Q: The target is a putative 4-hydroxy-4-methyl-2-oxoglutarate aldolase from Ilumatobacteraceae.

Target sequence: MSHAFTQLEQHDTPTIANAIQGLGIRPATSGFTRPPVGAVFPTIPAIVGRAVTVTITSFEPFDDPAAEQAAMLPLYAAVAAVEGPKIVVVQDLDQGPGCLWGEVNSTICQAMGALGVVTDGLVRDLNEVGPMGFQYLARGVGVARANTKVTSTGVPVEVGGCRFESGDIVQADRHGAVVVPGDRIDDVLAAAERVTTREQTLLDWVRSDEFDPAELADRRARH

Starting binder: MSEREERLLKVIEDLLDMIENADDAAEKDPDLREMFGGDYADALERLLDEFENMLETRFDPNNGDVKEIRERIREVRDELKKRR

Predicted starting complex, target first:
């Protein structure tokens, strides 16, 4: 399991998306995140982990400060329950103006093996979190703390137009996140190698003295 | 003990603090007390179970800090049982 994740990490998300598309195993417009959900730390290499899915509301304040502190514990429990590398996927049902993720969540979740968060909410504490190597994929960067209330864990979520289920294999990098079909991971890896080889062969030709733009369409089509 | 292991132990301690603070607040707050039933209480028990598993499988059981945290987990679990 960890070996396959290491192999996936050798490719970027566009290469993996192309590999999956080439296999024809799902609609070409499915299984990846779309703007405005995007990477906050572009220099962090690709991460691969199992999705820990969470829904939250972010707008209505708590009646009681003690309830606010306690509201995050189910998320931490869900993260702890997954073995190995994981990525927390948070759907903000309110799409509110506050930040649902910062240094505290990053520190706690990273210690338990999380590599990053993928959310349609806002994030903050970039000065503290960037050096930790914890990736943020988010709707954006914000200023103030959200009234974060965990409503469900382990349920399917939709973030950035992409459906995530608990335990899904997720790859994320500066482009976004892609769900890797876990029952086809060896096929995806093999296809990714073919994509990479074909592109290198084409680029070597494009960069050579033999390059002729008139031949480009034919060369792309034959291999 | 590695730096990564030390960070995990500290996180476990911090989360135990958060559980205890929530439990203490539930004595005085009817809404929070009601929350301590059902799925929320089950989530806390699962978190304590995962801490025990991490301590058993990832650390030296004879380490003093590990022993102290295992004892603290037992105490927190006993406190939560009184709530139920």
């Amino acid at each position: 399991m960890s070996h396959a994740f290491t192999q996936l990490e050798q490719h970027d998300t566009p290469t993996i998306a192309n590999a999956i598309q080439g296999l024809g195993i799902r609609p070409a417009t499915s299984g990846f995140t779309r703007p405005p959900v995007g990477a906050v730390f572009p220099t962090i290499p690709a991460i691969v982990g199992r999705a820990v899915t969470v829904t939250i509301t972010s707008f209505e304040p708590f009646d009681d400060p003690a309830a606010e502190q306690a509201a995050m514990l189910p998320l931490y429990a869900a993260v702890a329950a997954v073995e190995g590398p994981k990525i927390v996927v948070v759907q903000d049902l309110d799409q509110g103006p506050g930040c649902l993720w910062g240094e505290v969540n990053s520190t706690i979740c990273q210690a338990m093996g999380a590599l990053g968060v993928v959310t349609d909410g806002l994030v903050r504490d970039l000065n503290e979190v960037g050096p930790m190597g914890f990736q943020y994929l988010a709707r954006g960067v914000g200023v103030a703390r959200a009234n974060t209330k965990v409503t469900s864990t382990g349920v399917p979520v939709e973030v950035g137009g992409c459906r995530f289920e608990s335990g899904d294999i997720v790859q994320a990098d500066r482009h976004g996140a892609v769900v890797v079909p876990g029952d086809r991971i060896d096929d995806v890896l093999a296809a990714a190698e073919r994509v990479t080889t074909r592109e290198q062969t084409l680029l070597d030709w494009v960069r050579s003295d033999e390059f002729d733009p008139a031949e480009l369409a034919d060369r792309r089509a034959r291999h | 003990m590695s730096e990564r292991e030390e960070r995990l132990l500290k996180v476990i301690e911090d989360l135990l603090d958060m559980i205890e603070n929530a439990d203490d607040a539930a004595e005085k707050d009817p809404d929070l007390r009601e929350m301590f039933g059902g799925d929320y209480a089950d989530a806390l028990e699962r978190l304590l179970d995962e801490f025990e598993n991490m301590l058993e499988t990832r650390f030296d059981p004879n380490n003093g800090d590990v022993k102290e945290i295992r004892e603290r987990i037992r105490e927190v679990r006993d406190e939560l049982k009184k709530r139920r």

A: All structures and outcomes here are computed predictions, not measurements.

Q: The first trial makes V11->A, A22->D and M35->Q in the binder. V11 rests on target I108 and A111, A22 grazes target A70, and M35 has no steady partner. Does the variant bind more or less avidly than the starting design?

A: Far less avidly, by prediction. The binder shifts, and its A11 keeps only target I108. Trimming valine probably weakens a hydrophobic contact, though the other substitutions may share the blame. The starting design remains the current lead.

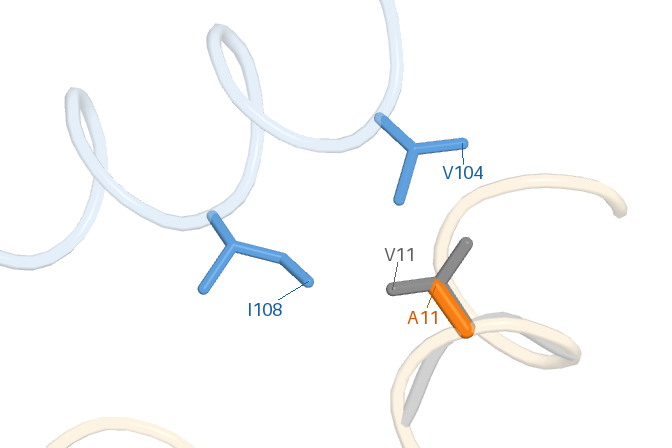
V11->A near target V104 and I108, with the old binder overlaid on the new pose, the old side chain gray, the new one orange and target residues blue. Each close-up shows one of several predicted models, with close polar atoms joined by dashes; a bond that most other predictions lack is treated as absent in the text.

Q: Binder R7 skims target A111, L44 lies against target L73, and E50 meets target A80 and A81. Are R7->M, L44->Y and E50->D tolerated without loss of affinity?

A: No, predicted affinity falls sharply. The variant cannot be placed reliably, so there are no contacts to explain why.

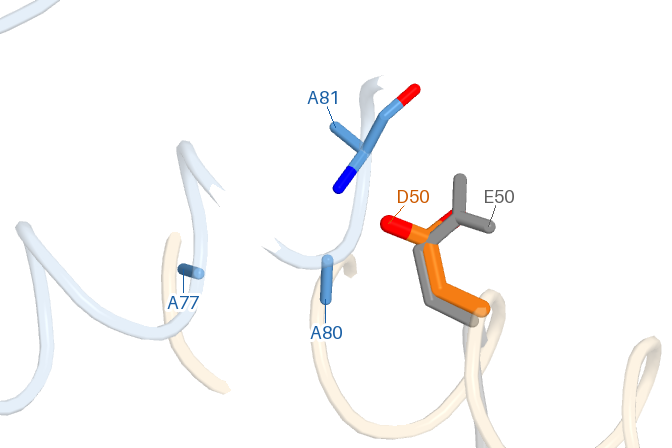
E50->D beside target A77, A80 and A81, with the variant overlaid on the earlier pose.

Q: Next come L8->M, Y40->A and E50->G. L8 touches target A111, and E50 target A80 and A81. Y40, on the third helix, covers target A70 and P74 and hydrogen-bonds to that alanine's backbone. Harmful or helpful?

A: Very harmful to the modelled complex. In a shifted pose, M8 reaches target T107 as well as A111, but binder A40 and G50 make no lasting contact. Losing the tyrosine may matter, and glycine may loosen the helix.

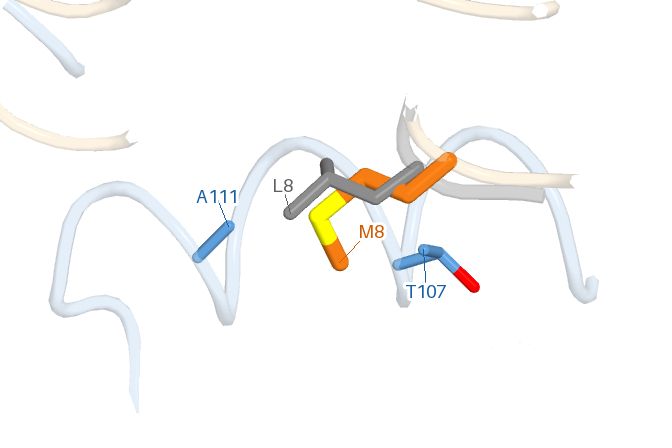
L8->M beside target T107 and A111, with the old binder overlaid on the new pose.

Q: What about A25->G, L32->I and Y40->I? A25 brushes target A66, L32 brushes target A67 and A70, and Y40 holds target A70 and P74. Is binding tighter or weaker?

A: It is predicted to be much weaker. The binder moves, its I32 settles on target A66 and A67, and its I40 disengages. Isoleucine lacks tyrosine's reach and hydroxyl, a plausible part of the loss.

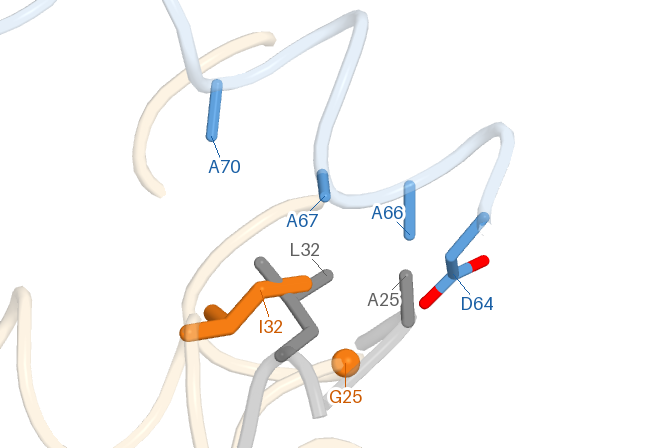
L32->I and A25->G with target D64, A66, A67 and A70.

Q: Does affinity survive R7->F, Y40->L and E50->Q? These replace a glancing contact with target A111, the hold on target A70 and P74, and packing against target A80 and A81.

A: No, computed affinity drops steeply. The pose shifts, with F7 against target E103 and T107 and Q50 hydrogen-bonded to the backbone of target A80. L40 scarcely reaches target P74, suggesting that hydrophobicity alone cannot replace the tyrosine.

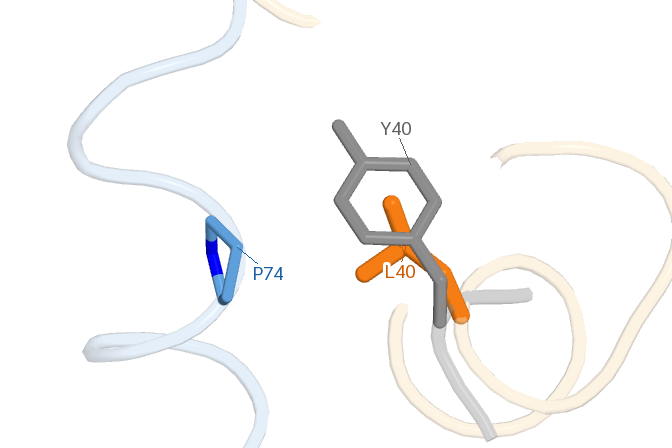
Y40->L near target P74, with the old binder overlaid on the new pose.

Q: Binder D29, in a loop, sits near the like charge of target D64. L44 meets target L73, and E50 target A80 and A81. Do D29->T, L44->I and E50->R help or harm?

A: They do substantial harm in the prediction. Yet T29 hydrogen-bonds to target D64, I44 keeps target L73, and R50 forms a salt bridge with target E83 and a hydrogen bond to the backbone of target A80. Binder Y40 loses its packing against target A70, but the contacts do not readily explain so large a loss.

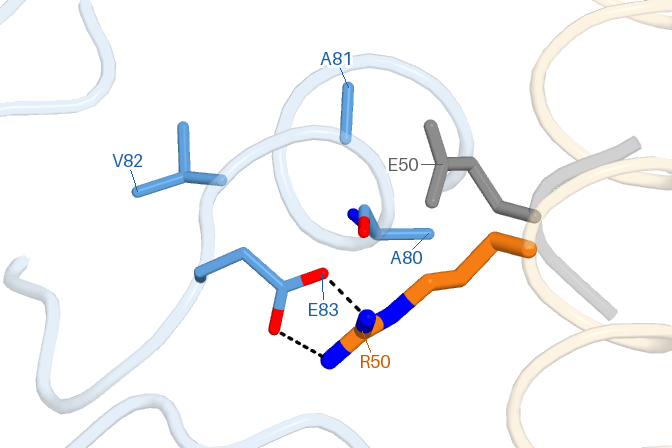
E50->R with target A80, A81, V82 and E83.

Q: On the binder's first helix, L15 nestles among target Y76, I108 and M112. On its third, E50 and M54 share target A80, with E50 also on target A81. Do L15->F, E50->D and M54->Q make it bind more or less avidly?

A: Far less avidly, as modelled. F15 misses target M112, binder D50 and Q54 make only faint contact, and the displaced binder loses its Y40 hydrogen bond. The phenyl ring may fit poorly where leucine sat.

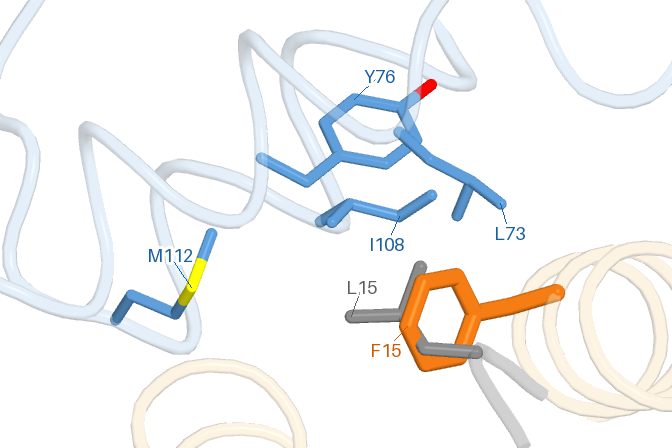
L15->F among target L73, Y76, I108 and M112.

Q: Are V11->M, Y40->W and A43->W tolerated? V11 contacts target I108 and A111, Y40 holds target A70 and P74, and A43 just reaches target P74 and A77.

A: No, much of the predicted affinity is lost. M11 meets target T107 and I108, W40 target L73 and P74, and W43 target A77. However, the tyrosine's hydrogen bond is gone, and binder L15, M18 and L44 lose packing. The added bulk may prop the surfaces apart.

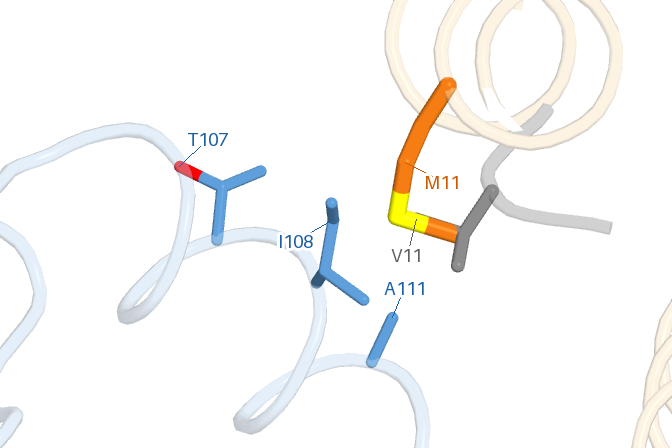
V11->M with target T107, I108 and A111.

Q: Binder L15 sits against target Y76, I108 and M112, L44 against target L73, and L47 against target A77. Are L15->F, L44->V and L47->I harmful or helpful?

A: Harmful, according to the prediction. F15 again misses target M112, V44 hardly reaches target L73, and I47 moves onto target Y76, I108 and M112 as the pose shifts. All remain hydrophobic, so shape probably matters.

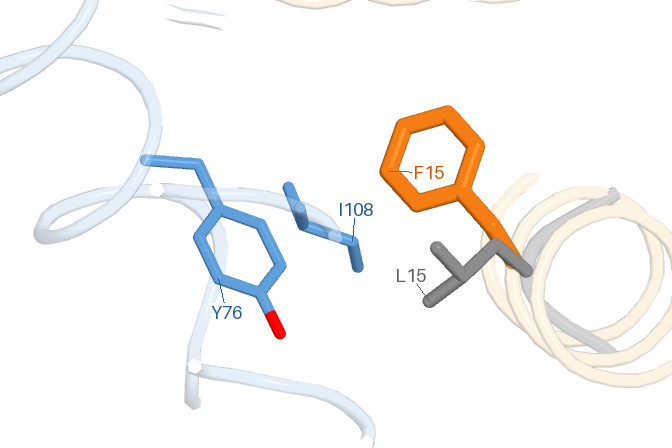
L15->F beside target Y76 and I108, with the old binder overlaid on the new pose.

Q: Is binding stronger or weaker with R7->P, L15->I and E50->D? R7 grazes target A111, L15 contacts target Y76, I108 and M112, and E50 target A80 and A81.

A: It is expected to be far weaker. No dependable pose emerges. Proline may disrupt the first helix, but that is an inference from general chemistry.

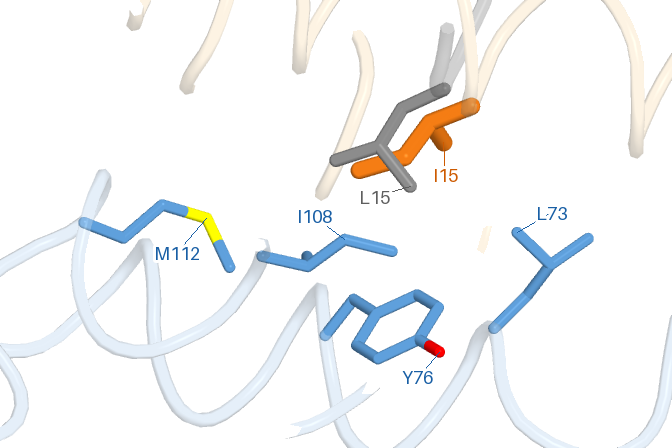
L15->I with target L73, Y76, I108 and M112.

Q: Binder E5 and N53 have no steady partners, while A43 lightly touches target P74 and A77. Are E5->Q, A43->S and N53->K tolerated without loss of affinity?

A: Yes, and predicted affinity even improves. K53 forms a salt bridge with target E83, S43 fits against target P74, and binder Q5 stays out of contact. L32 also gains target A67, and R46 target A81. The charge pair and the small serine plausibly extend the interface without crowding it, though neither is tested alone. All three substitutions carry forward into the current lead.

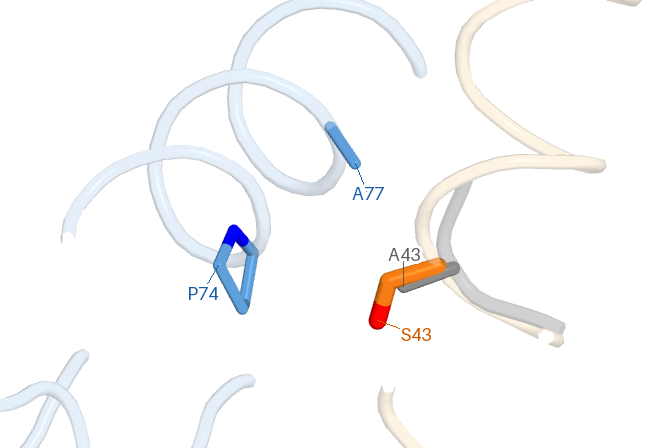
A43->S with target P74 and A77.

Q: On that lead, R7 skims target A111, I19 rests on target L73, and N21 brushes target Q69. Do R7->L, I19->A and N21->H help or harm the complex?

A: They harm the modelled complex greatly. L7 only grazes target T107, A19 scarcely reaches target L73, and binder H21 has no stable partner. L44 also loses target L73, so shortening the isoleucine may undermine packing around that leucine.

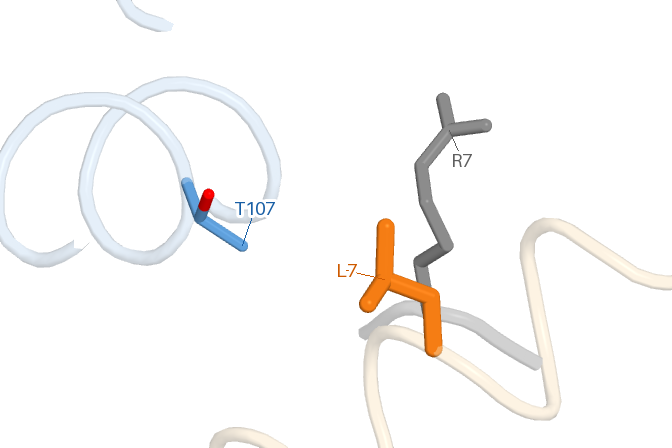
R7->L near target T107.

Q: Next are D29->L, L32->V and I69->T. D29 lies near negatively charged target D64, L32 touches target A67, and I69, on the binder's fourth helix, has no steady target contact. More or less avid than the current lead?

A: More avid, by prediction. L29 lies against target D64, V32 keeps target A67, and binder T69 remains out of contact. On the second helix, M35 now meets target F62 and A71. Removing charge repulsion may let this region settle, although no substitution is isolated and the earlier set with D29->T fares badly. All three join the current lead.

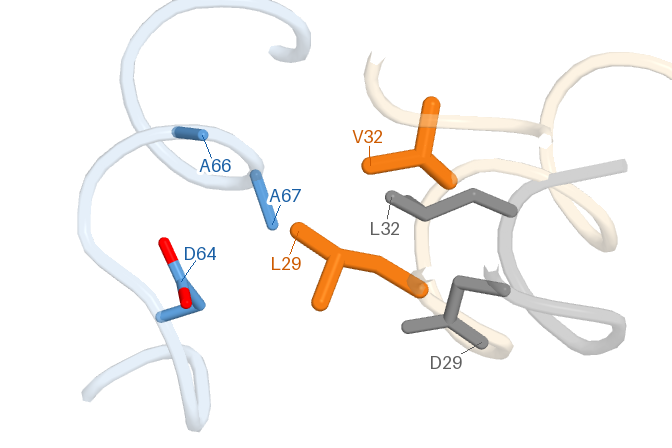
L32->V and D29->L with target D64, A66 and A67.

Q: Can this lead take V11->Y, D31->A and E50->P without losing affinity? V11 contacts target I108 and A111, D31 is near the like charge of target D63, and E50 meets target A80 and A81.

A: No, computed affinity falls. Y11 hydrogen-bonds to target E103, A31 reaches target P74, V150 and T151, and P50 meets target A111. In this shifted pose, L15 loses target I108 and M112. The large ring or the proline within a helix may upset the original fit.

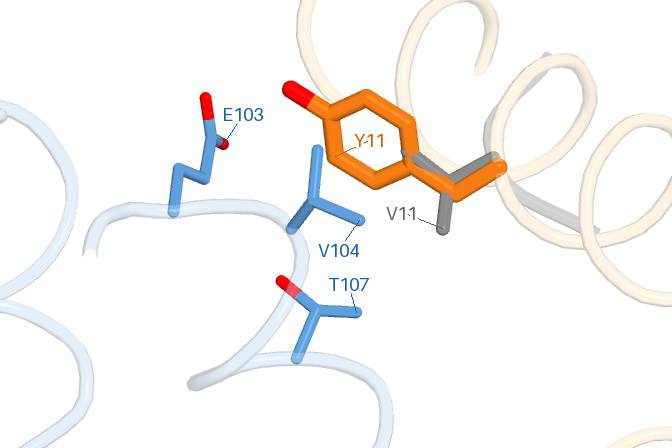
V11->Y beside target E103, V104 and T107, with the old binder overlaid on the new pose.

Q: In the current lead, L15 contacts target Y76, I108 and M112, A22 now rests on target A70, and L47 on target A77. Are L15->V, A22->L and L47->F helpful or harmful?

A: They are predicted to be very harmful. The binder's placement is uncertain, so underfilling at position 15 and crowding at 22 and 47 are only guesses.

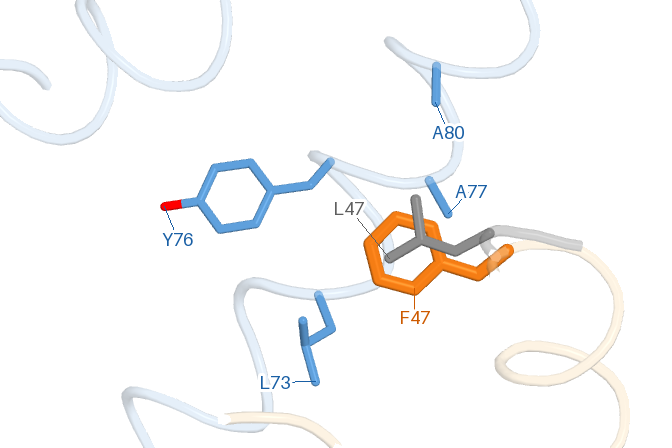
L47->F near target L73, Y76, A77 and A80, with the variant overlaid on the earlier pose.

Q: Binder A22 and Y40 share target A70, Y40 also covers target P74, and L29 touches target D64. Do A22->K, L29->N and Y40->Q tighten or weaken binding?

A: They greatly weaken predicted binding. The binder shifts, its K22 and Q40 find no lasting partners, and N29 merely brushes target A67. These polar replacements probably suit the alanine-rich surface poorly.

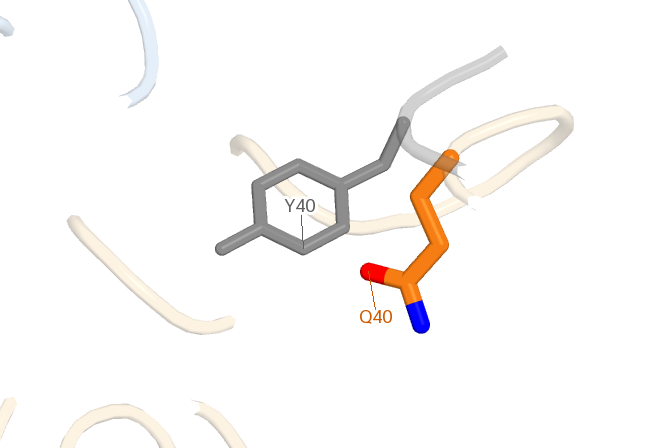
Y40->Q, with the old binder overlaid on the new pose and no target residue near enough to draw.

Q: Are E3->P, M35->Q and G37->D tolerated? Of these binder residues, only M35 has steady contacts, with target F62 and A71.

A: No, modelled affinity is far lower. Q35 leaves those partners and skims target P74 and V150, D37 grazes target T153, and binder P3 stays out of contact. Losing methionine's nonpolar packing may contribute, as may backbone strain from adding proline or replacing glycine.

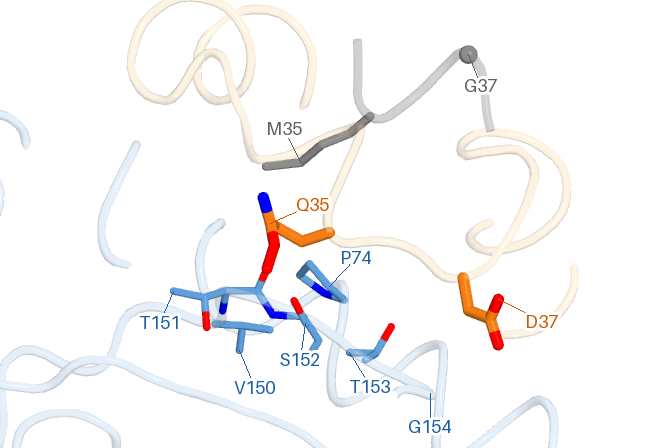
M35->Q and G37->D near target P74 and V150 through G154, with the old binder overlaid on the new pose.

Q: Binder L8 touches target A111, A22 target A70, and R46 target A81. Are L8->F, A22->P and R46->T harmful or helpful?

A: Very harmful in the prediction. The binder adopts a different pose, with F8 on target V104, T107 and I108, P22 disengaged, and T46 just reaching target A111. Proline may distort the first helix, though its effect cannot be separated from the others.

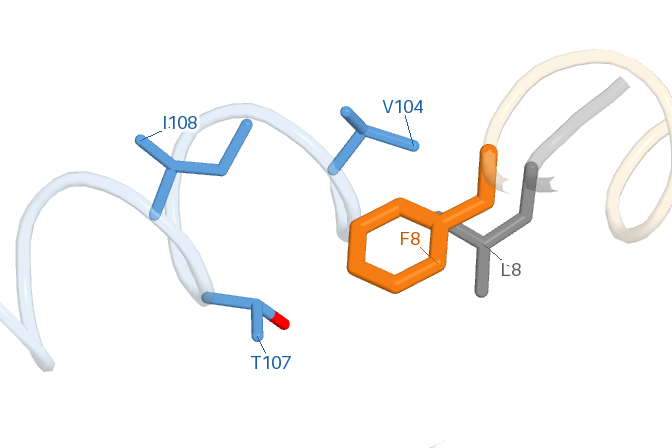
L8->F beside target V104, T107 and I108, with the old binder overlaid on the new pose.

Q: Which design is best overall?

A: The predictions favor the one carrying E5->Q, D29->L, L32->V, A43->S, N53->K and I69->T, whose interface is modelled with confidence.

Final binder: MSERQERLLKVIEDLLDMIENADDAAEKLPDVREMFGGDYADSLERLLDEFEKMLETRFDPNNGDVKETRERIREVRDELKKRR

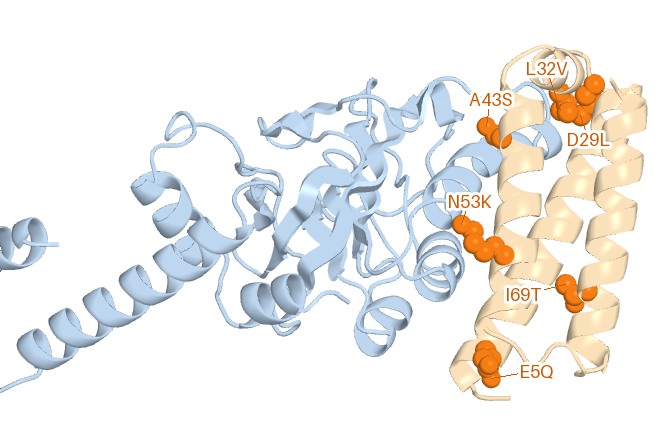
The whole final complex, with the target pale blue, the binder pale orange and side chains that differ from the start as orange spheres.

Q: What does this target want from a binder?

A: The predictions favor closely fitted nonpolar side chains along its helices. Binder L8, V11, L15, M18 and I19 cover target L73, Y76, I108, A111 and M112, while binder L44, L47, E50 and M54 follow the target helix from L73 to A81. Tyrosine appears best at binder position 40, offering both a ring and a hydrogen bond to the backbone of target A70.

Around that core, they favor small residues at binder positions 22 and 43, nonpolar ones at 29, 32 and 35, and lysine at 53 facing target E83. They disfavor sets that shrink or enlarge the core side chains, replace binder Y40 or E50, or put proline in a helix. Because the substitutions come in groups, each preference remains an inference.